Antibody side chains against UPF0250 protein BUCNMO_368

The target, UPF0250 protein BUCNMO_368 from Enterobacterales: MEKKLKSMLTFPCSFTYKIIGTANPELVDNIIKVIQLQIPGDYTPQIKSSNKGNYISISVTIHANNLFQIKNLYYELSKINMVKIIF

The starting antibody Fv: VH: QVQLQESGPGLVKPSETLSLTCTVSGGSIDDYLWSWIRQPPGKGLEWIGYIFGDDITSYNPSLRSRVTISVDTSKNQFSLKLSSVTAADTAVYYCARSSLPQSPLNGEDVIWGQGTMVTVSS VL: DIQMTQSPSSLSASVGDRVTITCQASQDIGDRLNWYQQKPGKAPKLLIYDASKLQTGVPSRFSGSGSGTDFTFTISSLQPEDIATYYCQQDFMGLVTFGLGTKVDIK

Predicted structure:
């Protein structure tokens, strides 16, 4: 888990989160706001709807300088009520 | 109303592939997590993995290299394949349906199959 | 991989006793912790989700508390039908881990 991430990643690096959440227009904005607070930048998330349209899948790539940024963003993103799963 | 039923061989030889099917009746496969969980005799529960929709999977890291979970929407079924089995893979295998974590449907829609015993015998 | 340390592994108590089971996660998982009951020969049953929320139809004597790394499951007044094994389960970061279980018996 944490040891695997350390041994598999060389920093700085690109890291992609895949997030599943409710199909709500505010979800993507809330995700980007959380990322911007820690890693300011221009983000172009990729969005895909579920078959019934109740959920969306969001892929967003960050440039991480260390493992702490990756772990902290997982934690902060998980606090968004509309976020259900972060891969 | 929604019911899940595991099916497959009860006996599998070492080094072969364990293959199980979960048939879903009284509902459709969309918008839920469809999971496989196992329990060796006298031991605790071990999550194997889940699938969301027909292509988004997550697998237990200790099993990931040997596990495939897939959906056959035409049969309203999802399946487990676990390759290269050993005696350590002997367990009761459960399929289950759950809501996404923190979903409004969370908790109310957790449904388990009855479980099926799979023995790996040399 | 998030490890779940559940204790005790077993306990015996009298009807009416307060029973407490704990789980520790190897890292902060917020409130992403569920509690399951499993009776012999049966599939597990969800009792508590998101650390403290009671599943529909579950008696109010069952409760959960905690956040971060330390979680507690309580049966306020043990009943004969509560003989079972109880498991904590985390679902943080798209992976699922069960604790090893706590077997609860009546004296």
């Amino acid at each position: 888990m944490e040891k695997k991430l350390k041994s598999m990643l060389t920093f700085p690096c690109s890291f992609t989160y895949k997030i599943i959440g409710t199909a709500n227009p505010e979800l993507v904005d809330n995700i980007i706001k959380v990322i911007q607070l820690q890693i300011p930048g221009d983000y172009t998330p990729q969005i895909k709807s579920s078959n019934k349209g109740n959920y969306i899948s969001i892929s967003v790539t960050i440039h991480a300088n260390n493992l702490f940024q990756i772990k902290n963003l997982y934690y902060e993103l998980s606090k968004i009520n509309m976020v259900k799963i972060i891969f | 109303q929604v019911q899940l039923q595991e099916s497959g061989p009860g006996l599998v030889k070492p080094s072969e592939t364990l293959s199980l099917t979960c048939t879903v009746s009284g509902g459709s496969i969309d918008d839920y997590l469809w999971s496989w969980i196992r329990q060796p005799p006298g031991k605790g529960l071990e999550w194997i993995g889940y699938i969301f929709g027909d292509d988004i999977t997550s697998y237990n890291p200790s099993l990931r290299s040997r596990v495939t979970i897939s959906v056959d929407t035409s049969k309203n079924q999802f399946s487990l394949k676990l390759s290269s089995v050993t005696a350590a893979d002997t367990a009761v295998y459960y399929c289950a349906r759950s809501s996404l974590p923190q979903s409004p449907l969370n908790g109310e829609d957790v449904i388990w199959g009855q479980g099926t015993m799979v023995t790996v015998s040399s | 991989d998030i490890q779940m340390t559940q204790s005790p592994s077993s306990l015996s108590a009298s009807v009416g006793d307060r029973v407490t089971i704990t789980c520790q996660a190897s890292q902060d998982i917020g409130d992403r912790l569920n509690w399951y009951q499993q009776k012999p020969g049966k599939a597990p049953k969800l009792l508590i989700y998101d650390a403290s929320k009671l599943q529909t139809g579950v008696p109010s004597r069952f409760s959960g508390s905690g956040s971060g790394t330390d979680f507690t499951f309580t049966i306020s007044s043990l009943q004969p039908e509560d003989i079972a094994t109880y498991y904590c389960q985390q679902d943080f970061m798209g992976l699922v881990t069960f604790g090893l279980g706590t077997k609860v018996d009546i004296k």

The site spanned a strand surface around I20, Y55, K84 and I85, a neighboring loop containing N54, and a helix bearing Y74 and Y75. On the heavy chain (HC), D31 hydrogen-bonded to N54 and lay against Y55, F52 covered I20 and Y55, I56 met I20, and L100 rested on K84 and I85. On the light chain (LC), Q27 touched M1, F92 met Y75, and M93 met Y74. Antibody residues carry HC or LC and are numbered sequentially along each chain; unmarked residues are the target's.

All structures and binding effects here were computed, and none were measured. Each variant was built on and compared with the baseline, the best design up to that point.

HC D31Y with LC G30D was predicted to bind worse, and gave no reliable pose. Tyrosine replaced the small carboxylate that had bonded to N54, while aspartate added charge where glycine had grazed Y75. Either could have been responsible, and the starting design remained the baseline.

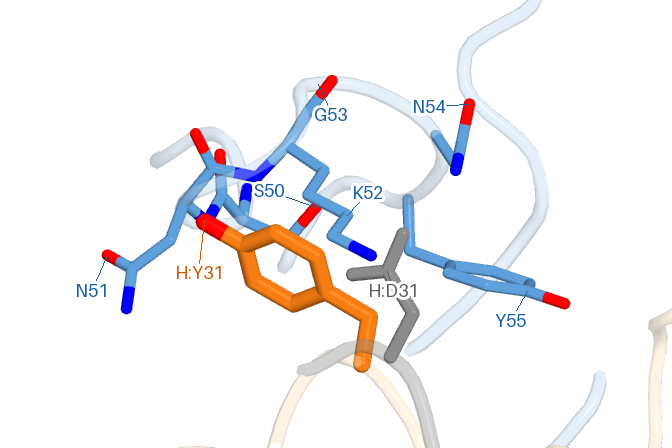
HC D31Y laid onto the baseline pose near target N54 and Y55, with the old side chain gray, the new one orange and target residues blue. Throughout, dashed lines are the polar contacts of just the one model drawn; the discussion ignores those that don't recur across predictions.

The combination of HC L100M/P101Y and LC D28M was predicted to be harmful. HC L100 had sat on K84 and I85, HC P101 had brushed the same pair, and LC D28 had just reached Y75. A flexible methionine beside a bulky tyrosine may have unsettled CDR-H3, but the modelled complex was too uncertain to tell.

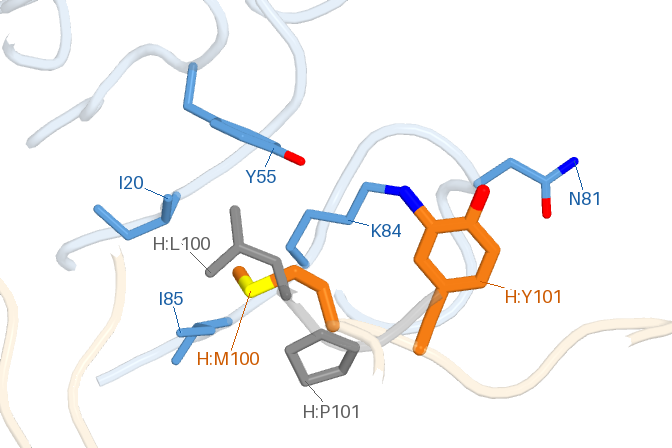
HC L100M/P101Y near target Y55, K84 and I85.

HC L33M/S103W was also predicted to bind worse. HC L33 had lightly touched I85, and HC S103 had no lasting contact. Tryptophan offers a broad surface but needs room for it; with no dependable pose, neither mutation could be singled out.

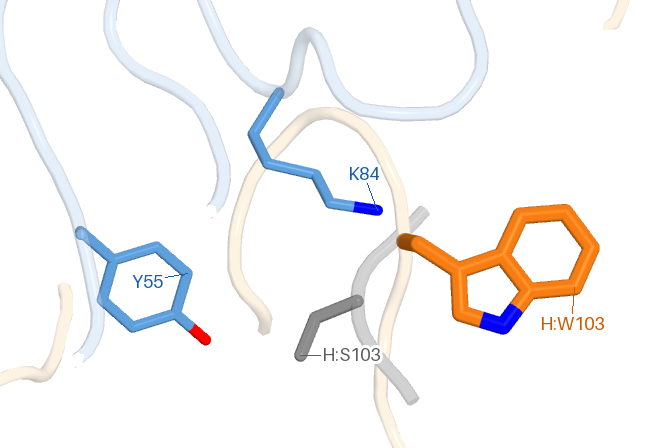
HC S103W superimposed on the baseline pose, with target Y55 and K84.

HC T57E with LC D28M was predicted to be harmless, though no improvement. Glutamate skimmed F87 as threonine had, and methionine lost the faint contact with Y75. The antibody shifted, bringing HC D30 into a hydrogen bond with N51 and HC I56 against K18. These gains brought no net benefit, and the baseline stayed.

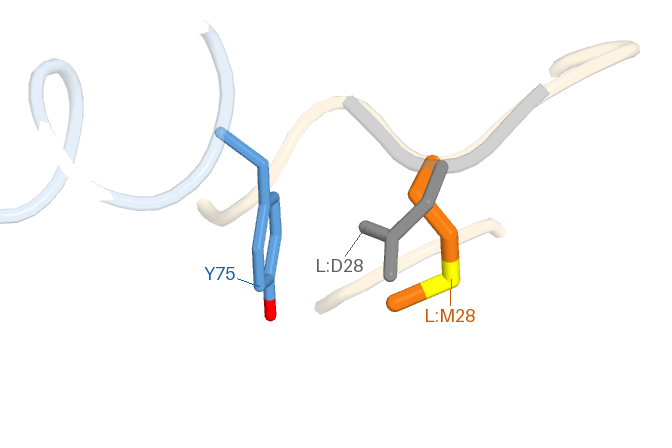
LC D28M beside target Y75.

For HC D55N/I56Y, the prediction was worse binding. HC D55 had no consistent partner, whereas HC I56 had leaned on I20. The variant could not be placed with confidence. Removing a negative charge near a lysine-rich target, or crowding I20 with a ring, might each have contributed.

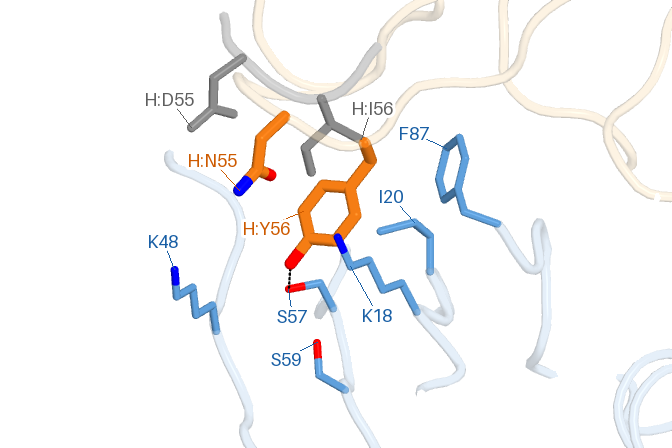
HC D55N/I56Y near target K18, I20 and F87.

HC D31A/F52L/L100I was predicted to be harmful and left the pose unresolved. Alanine could not supply the side-chain bond to N54, leucine offered less surface to I20 and Y55 than phenylalanine, and isoleucine moved the branch point of the side chain over K84 and I85. The separate costs were unknown.

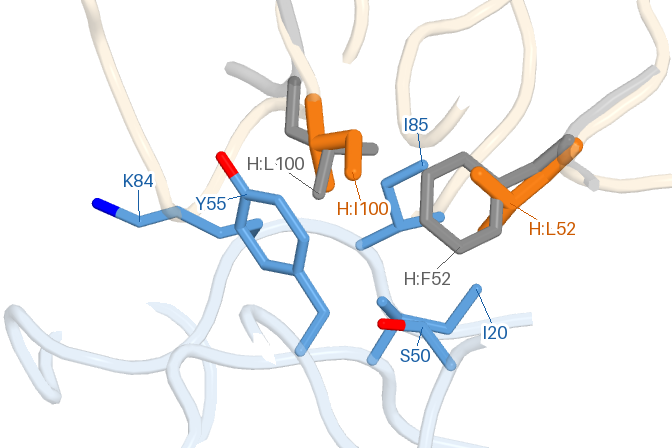
HC F52L/L100I overlaid on the baseline pose, with target I20, Y55, K84 and I85.

HC F52R alone was predicted to bind far worse. A flat nonpolar ring on I20 and Y55 became a flexible, positively charged chain, and no trustworthy pose remained. The likely lesson was that this patch needed hydrophobic cover and could not compensate for burying a charge.

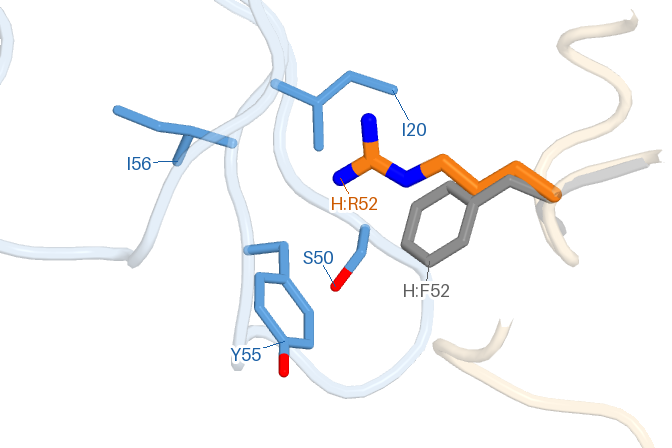
HC F52R placed on the baseline pose near target I20 and Y55.

HC L33K/T57S/L100V left predicted binding about the same and was not kept. Lysine and serine retained the light contacts with I85 and F87. In a shifted pose, valine reached Y55 as well as K84 and I85, HC D30 formed a salt bridge with K52, and LC M93 met S78 and I85. A smaller hydrophobic residue thus seemed acceptable at HC 100, at least in this combination.

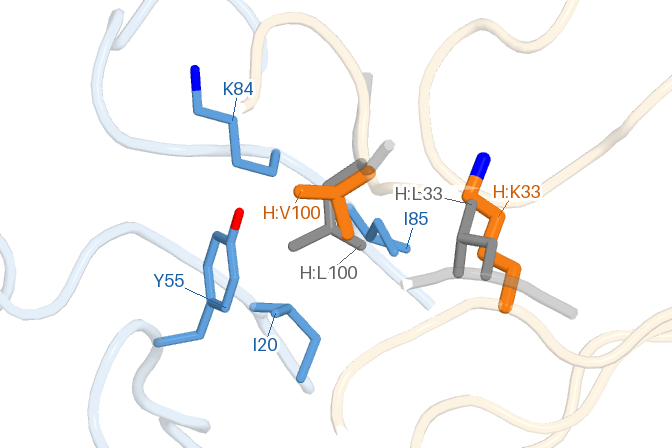
HC L33K/L100V near target Y55, K84 and I85.

The single mutation HC L33Y was predicted to be very harmful, with no credible placement on the target. Leucine had only grazed I85, so lost contact was a poor explanation. Since flexible lysine had been tolerated, the rigid ring was perhaps too wide for the space.

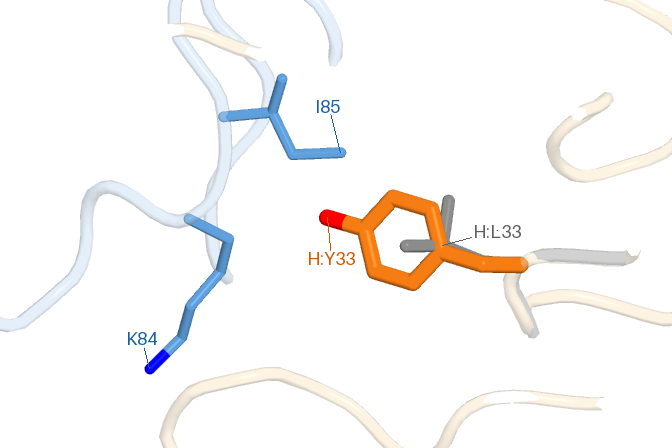
HC L33Y laid onto the baseline pose beside target K84 and I85.

HC D30Q was predicted to bind worse, and its pose was uncertain. The aspartate had no stable contact in the baseline, so those contacts did not explain the result. It had, however, reached N51 or K52 in the shifted variants, suggesting that a short acidic side chain suited this loop.

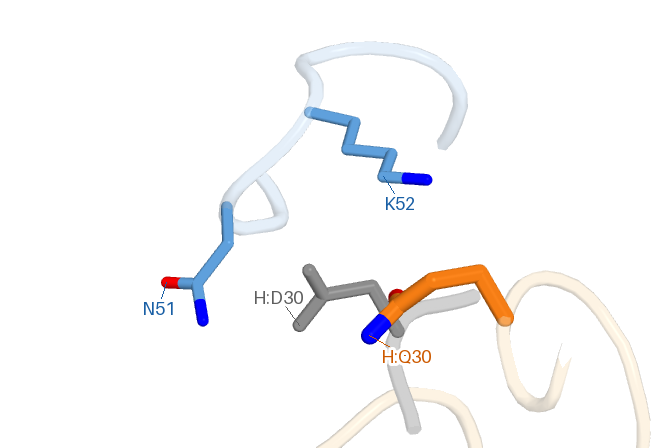
HC D30Q near target N51 and K52.

Worse binding was likewise predicted for HC D30L/S103Y. Neither original residue had held the target consistently, and the variant yielded no firm pose. Loss of the HC D30 charge and an aromatic at HC 103 had each appeared in a weaker variant before, so both were suspects.

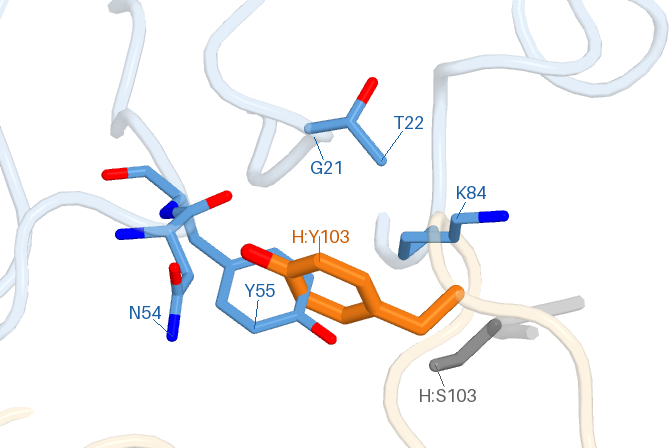
HC S103Y superimposed on the baseline pose near target N54, Y55 and K84.

HC P101F was predicted to be harmful. Proline had sat at the edge of K84 and I85, and with phenylalanine the binding geometry became unclear. Together with the earlier tyrosine variant, this suggested that a large ring fitted poorly here.

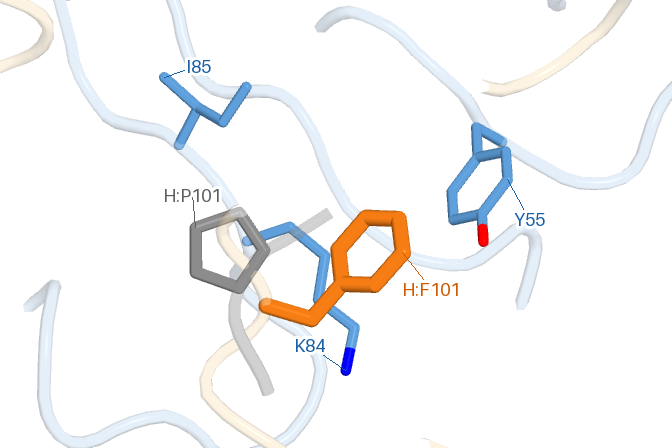
HC P101F near target Y55, K84 and I85.

HC I56S/P101D was predicted to bind far better and became the baseline. Serine gave up isoleucine's contact with I20, but hydrogen-bonded to K18 and lay against F87. Aspartate exchanged proline's marginal contacts for a hydrogen bond to Y55. As the pose shifted, HC D30 bonded to N51 and HC D31 to the K52 backbone. Small polar side chains apparently suited the rim of the hydrophobic patch, although the credit could not be divided between the two mutations.

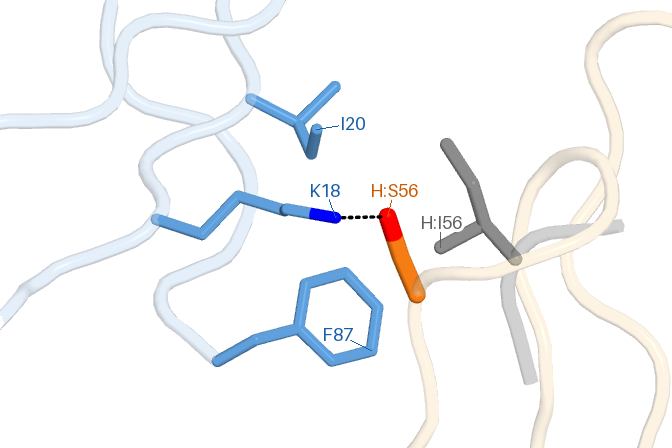
HC I56S with target K18, I20 and F87.

On that baseline, HC G53E was predicted to be helpful and was carried forward. Glycine had made no persistent contact; glutamate lay against N51 and hydrogen-bonded to both its side chain and its backbone. HC D54 gained a salt bridge with K18, while HC D31 lost hydrogen bonds to S50 and the backbones of K52 and N54. The new grip evidently outweighed those losses, perhaps because a carboxylate readily accepts bonds from amide groups.

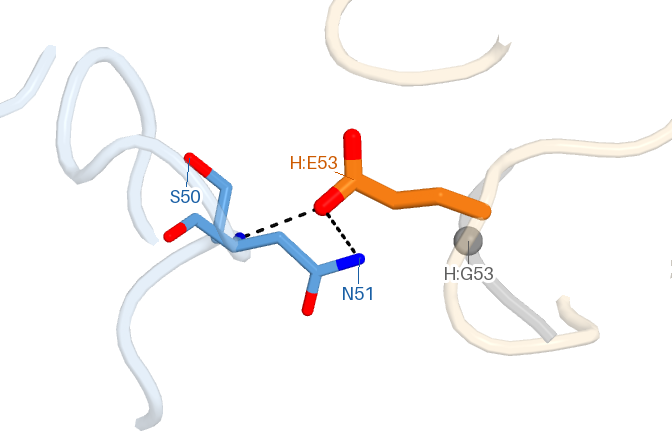
HC G53E beside target S50 and N51.

HC L105Q with LC G30R/M93F was predicted to bind better and became the new baseline. Arginine, where glycine had no regular contact, stretched along Y75 and K79 and bonded to the S78 backbone. Phenylalanine lost methionine's backbone hydrogen bond to Y74 but packed against both K71 and Y74. LC D28 engaged Y75, and the bond from HC D101 to Y55 reappeared. HC 105 stayed clear of the target before and after. Fuller coverage of the helix was a plausible cause, though no mutation was tested alone.

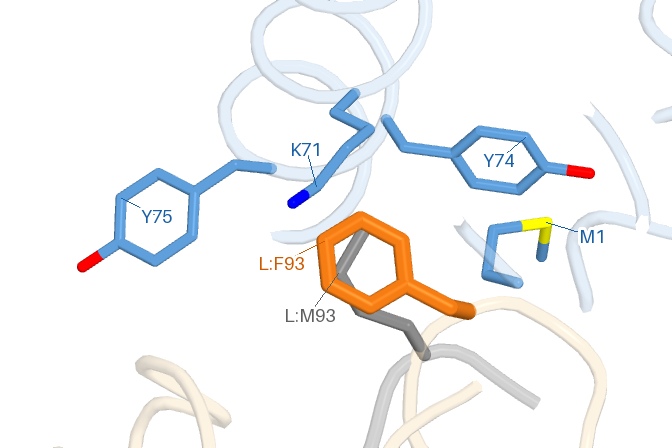
LC M93F near target K71, Y74 and Y75.

HC T57A/Q102K with LC F92A was predicted to be harmless, leaving binding about level and the baseline unchanged. HC 57 still brushed F87, and HC 102 still had no steady partner. The LC alanine lost the ring's contacts with Y75 and S78. The contacts did not explain why this cost so little, although LC R30 had covered the same residues in the baseline.

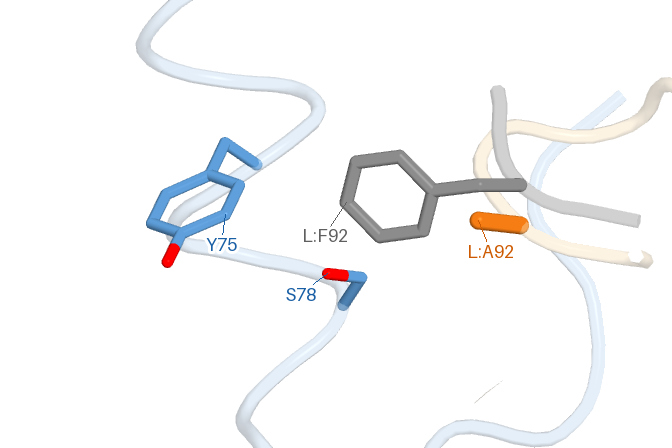
LC F92A with target Y75 and S78.

The best design overall carried HC G53E/I56S/P101D/L105Q and LC G30R/M93F. It was predicted to bind far better than the start, with a confidently modelled interface.

Its sequence: VH: QVQLQESGPGLVKPSETLSLTCTVSGGSIDDYLWSWIRQPPGKGLEWIGYIFEDDSTSYNPSLRSRVTISVDTSKNQFSLKLSSVTAADTAVYYCARSSLDQSPQNGEDVIWGQGTMVTVSS VL: DIQMTQSPSSLSASVGDRVTITCQASQDIRDRLNWYQQKPGKAPKLLIYDASKLQTGVPSRFSGSGSGTDFTFTISSLQPEDIATYYCQQDFFGLVTFGLGTKVDIK

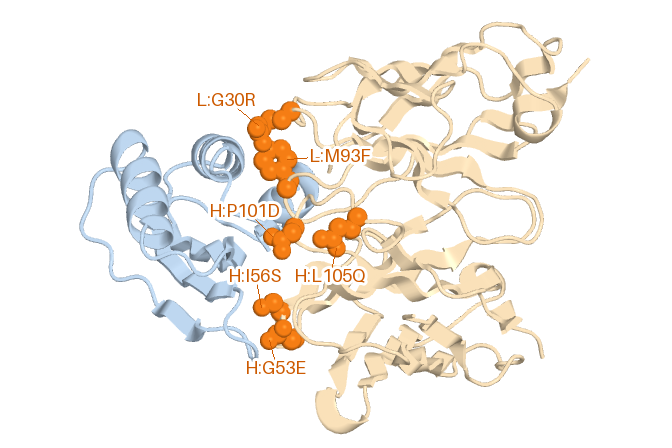
The whole final complex, with the target pale blue, the antibody pale orange and side chains differing from the start as orange spheres.

Taken together, the predictions favored a hydrophobic center with a polar, largely acidic rim. In the center, HC F52 covered I20 and F87, HC Y50 met I85 and F87, and an aliphatic residue at HC 100 lay on Y55, K84 and I85. Around it, HC D30, D31 and E53 held the loop from S50 to N54, HC D54 and S56 engaged K18, and HC D101 bonded to Y55 and formed a salt bridge with K84. On the helix, the favored design offered an aromatic at LC 93 for K71 and Y74, a long hydrogen-bond donor at LC 30 for the S78 backbone, and LC D28 for Y75. HC 57 accepted varied side chains, and the ring at LC 92 appeared dispensable in the one combination tried.

The predictions argued most clearly against arginine at HC 52, tyrosine at HC 33, phenylalanine at HC 101 and replacing HC D30 with glutamine. Replacing HC D31 or putting large rings at HC 56 or 103 also looked unfavorable, but that evidence came only from combined mutations.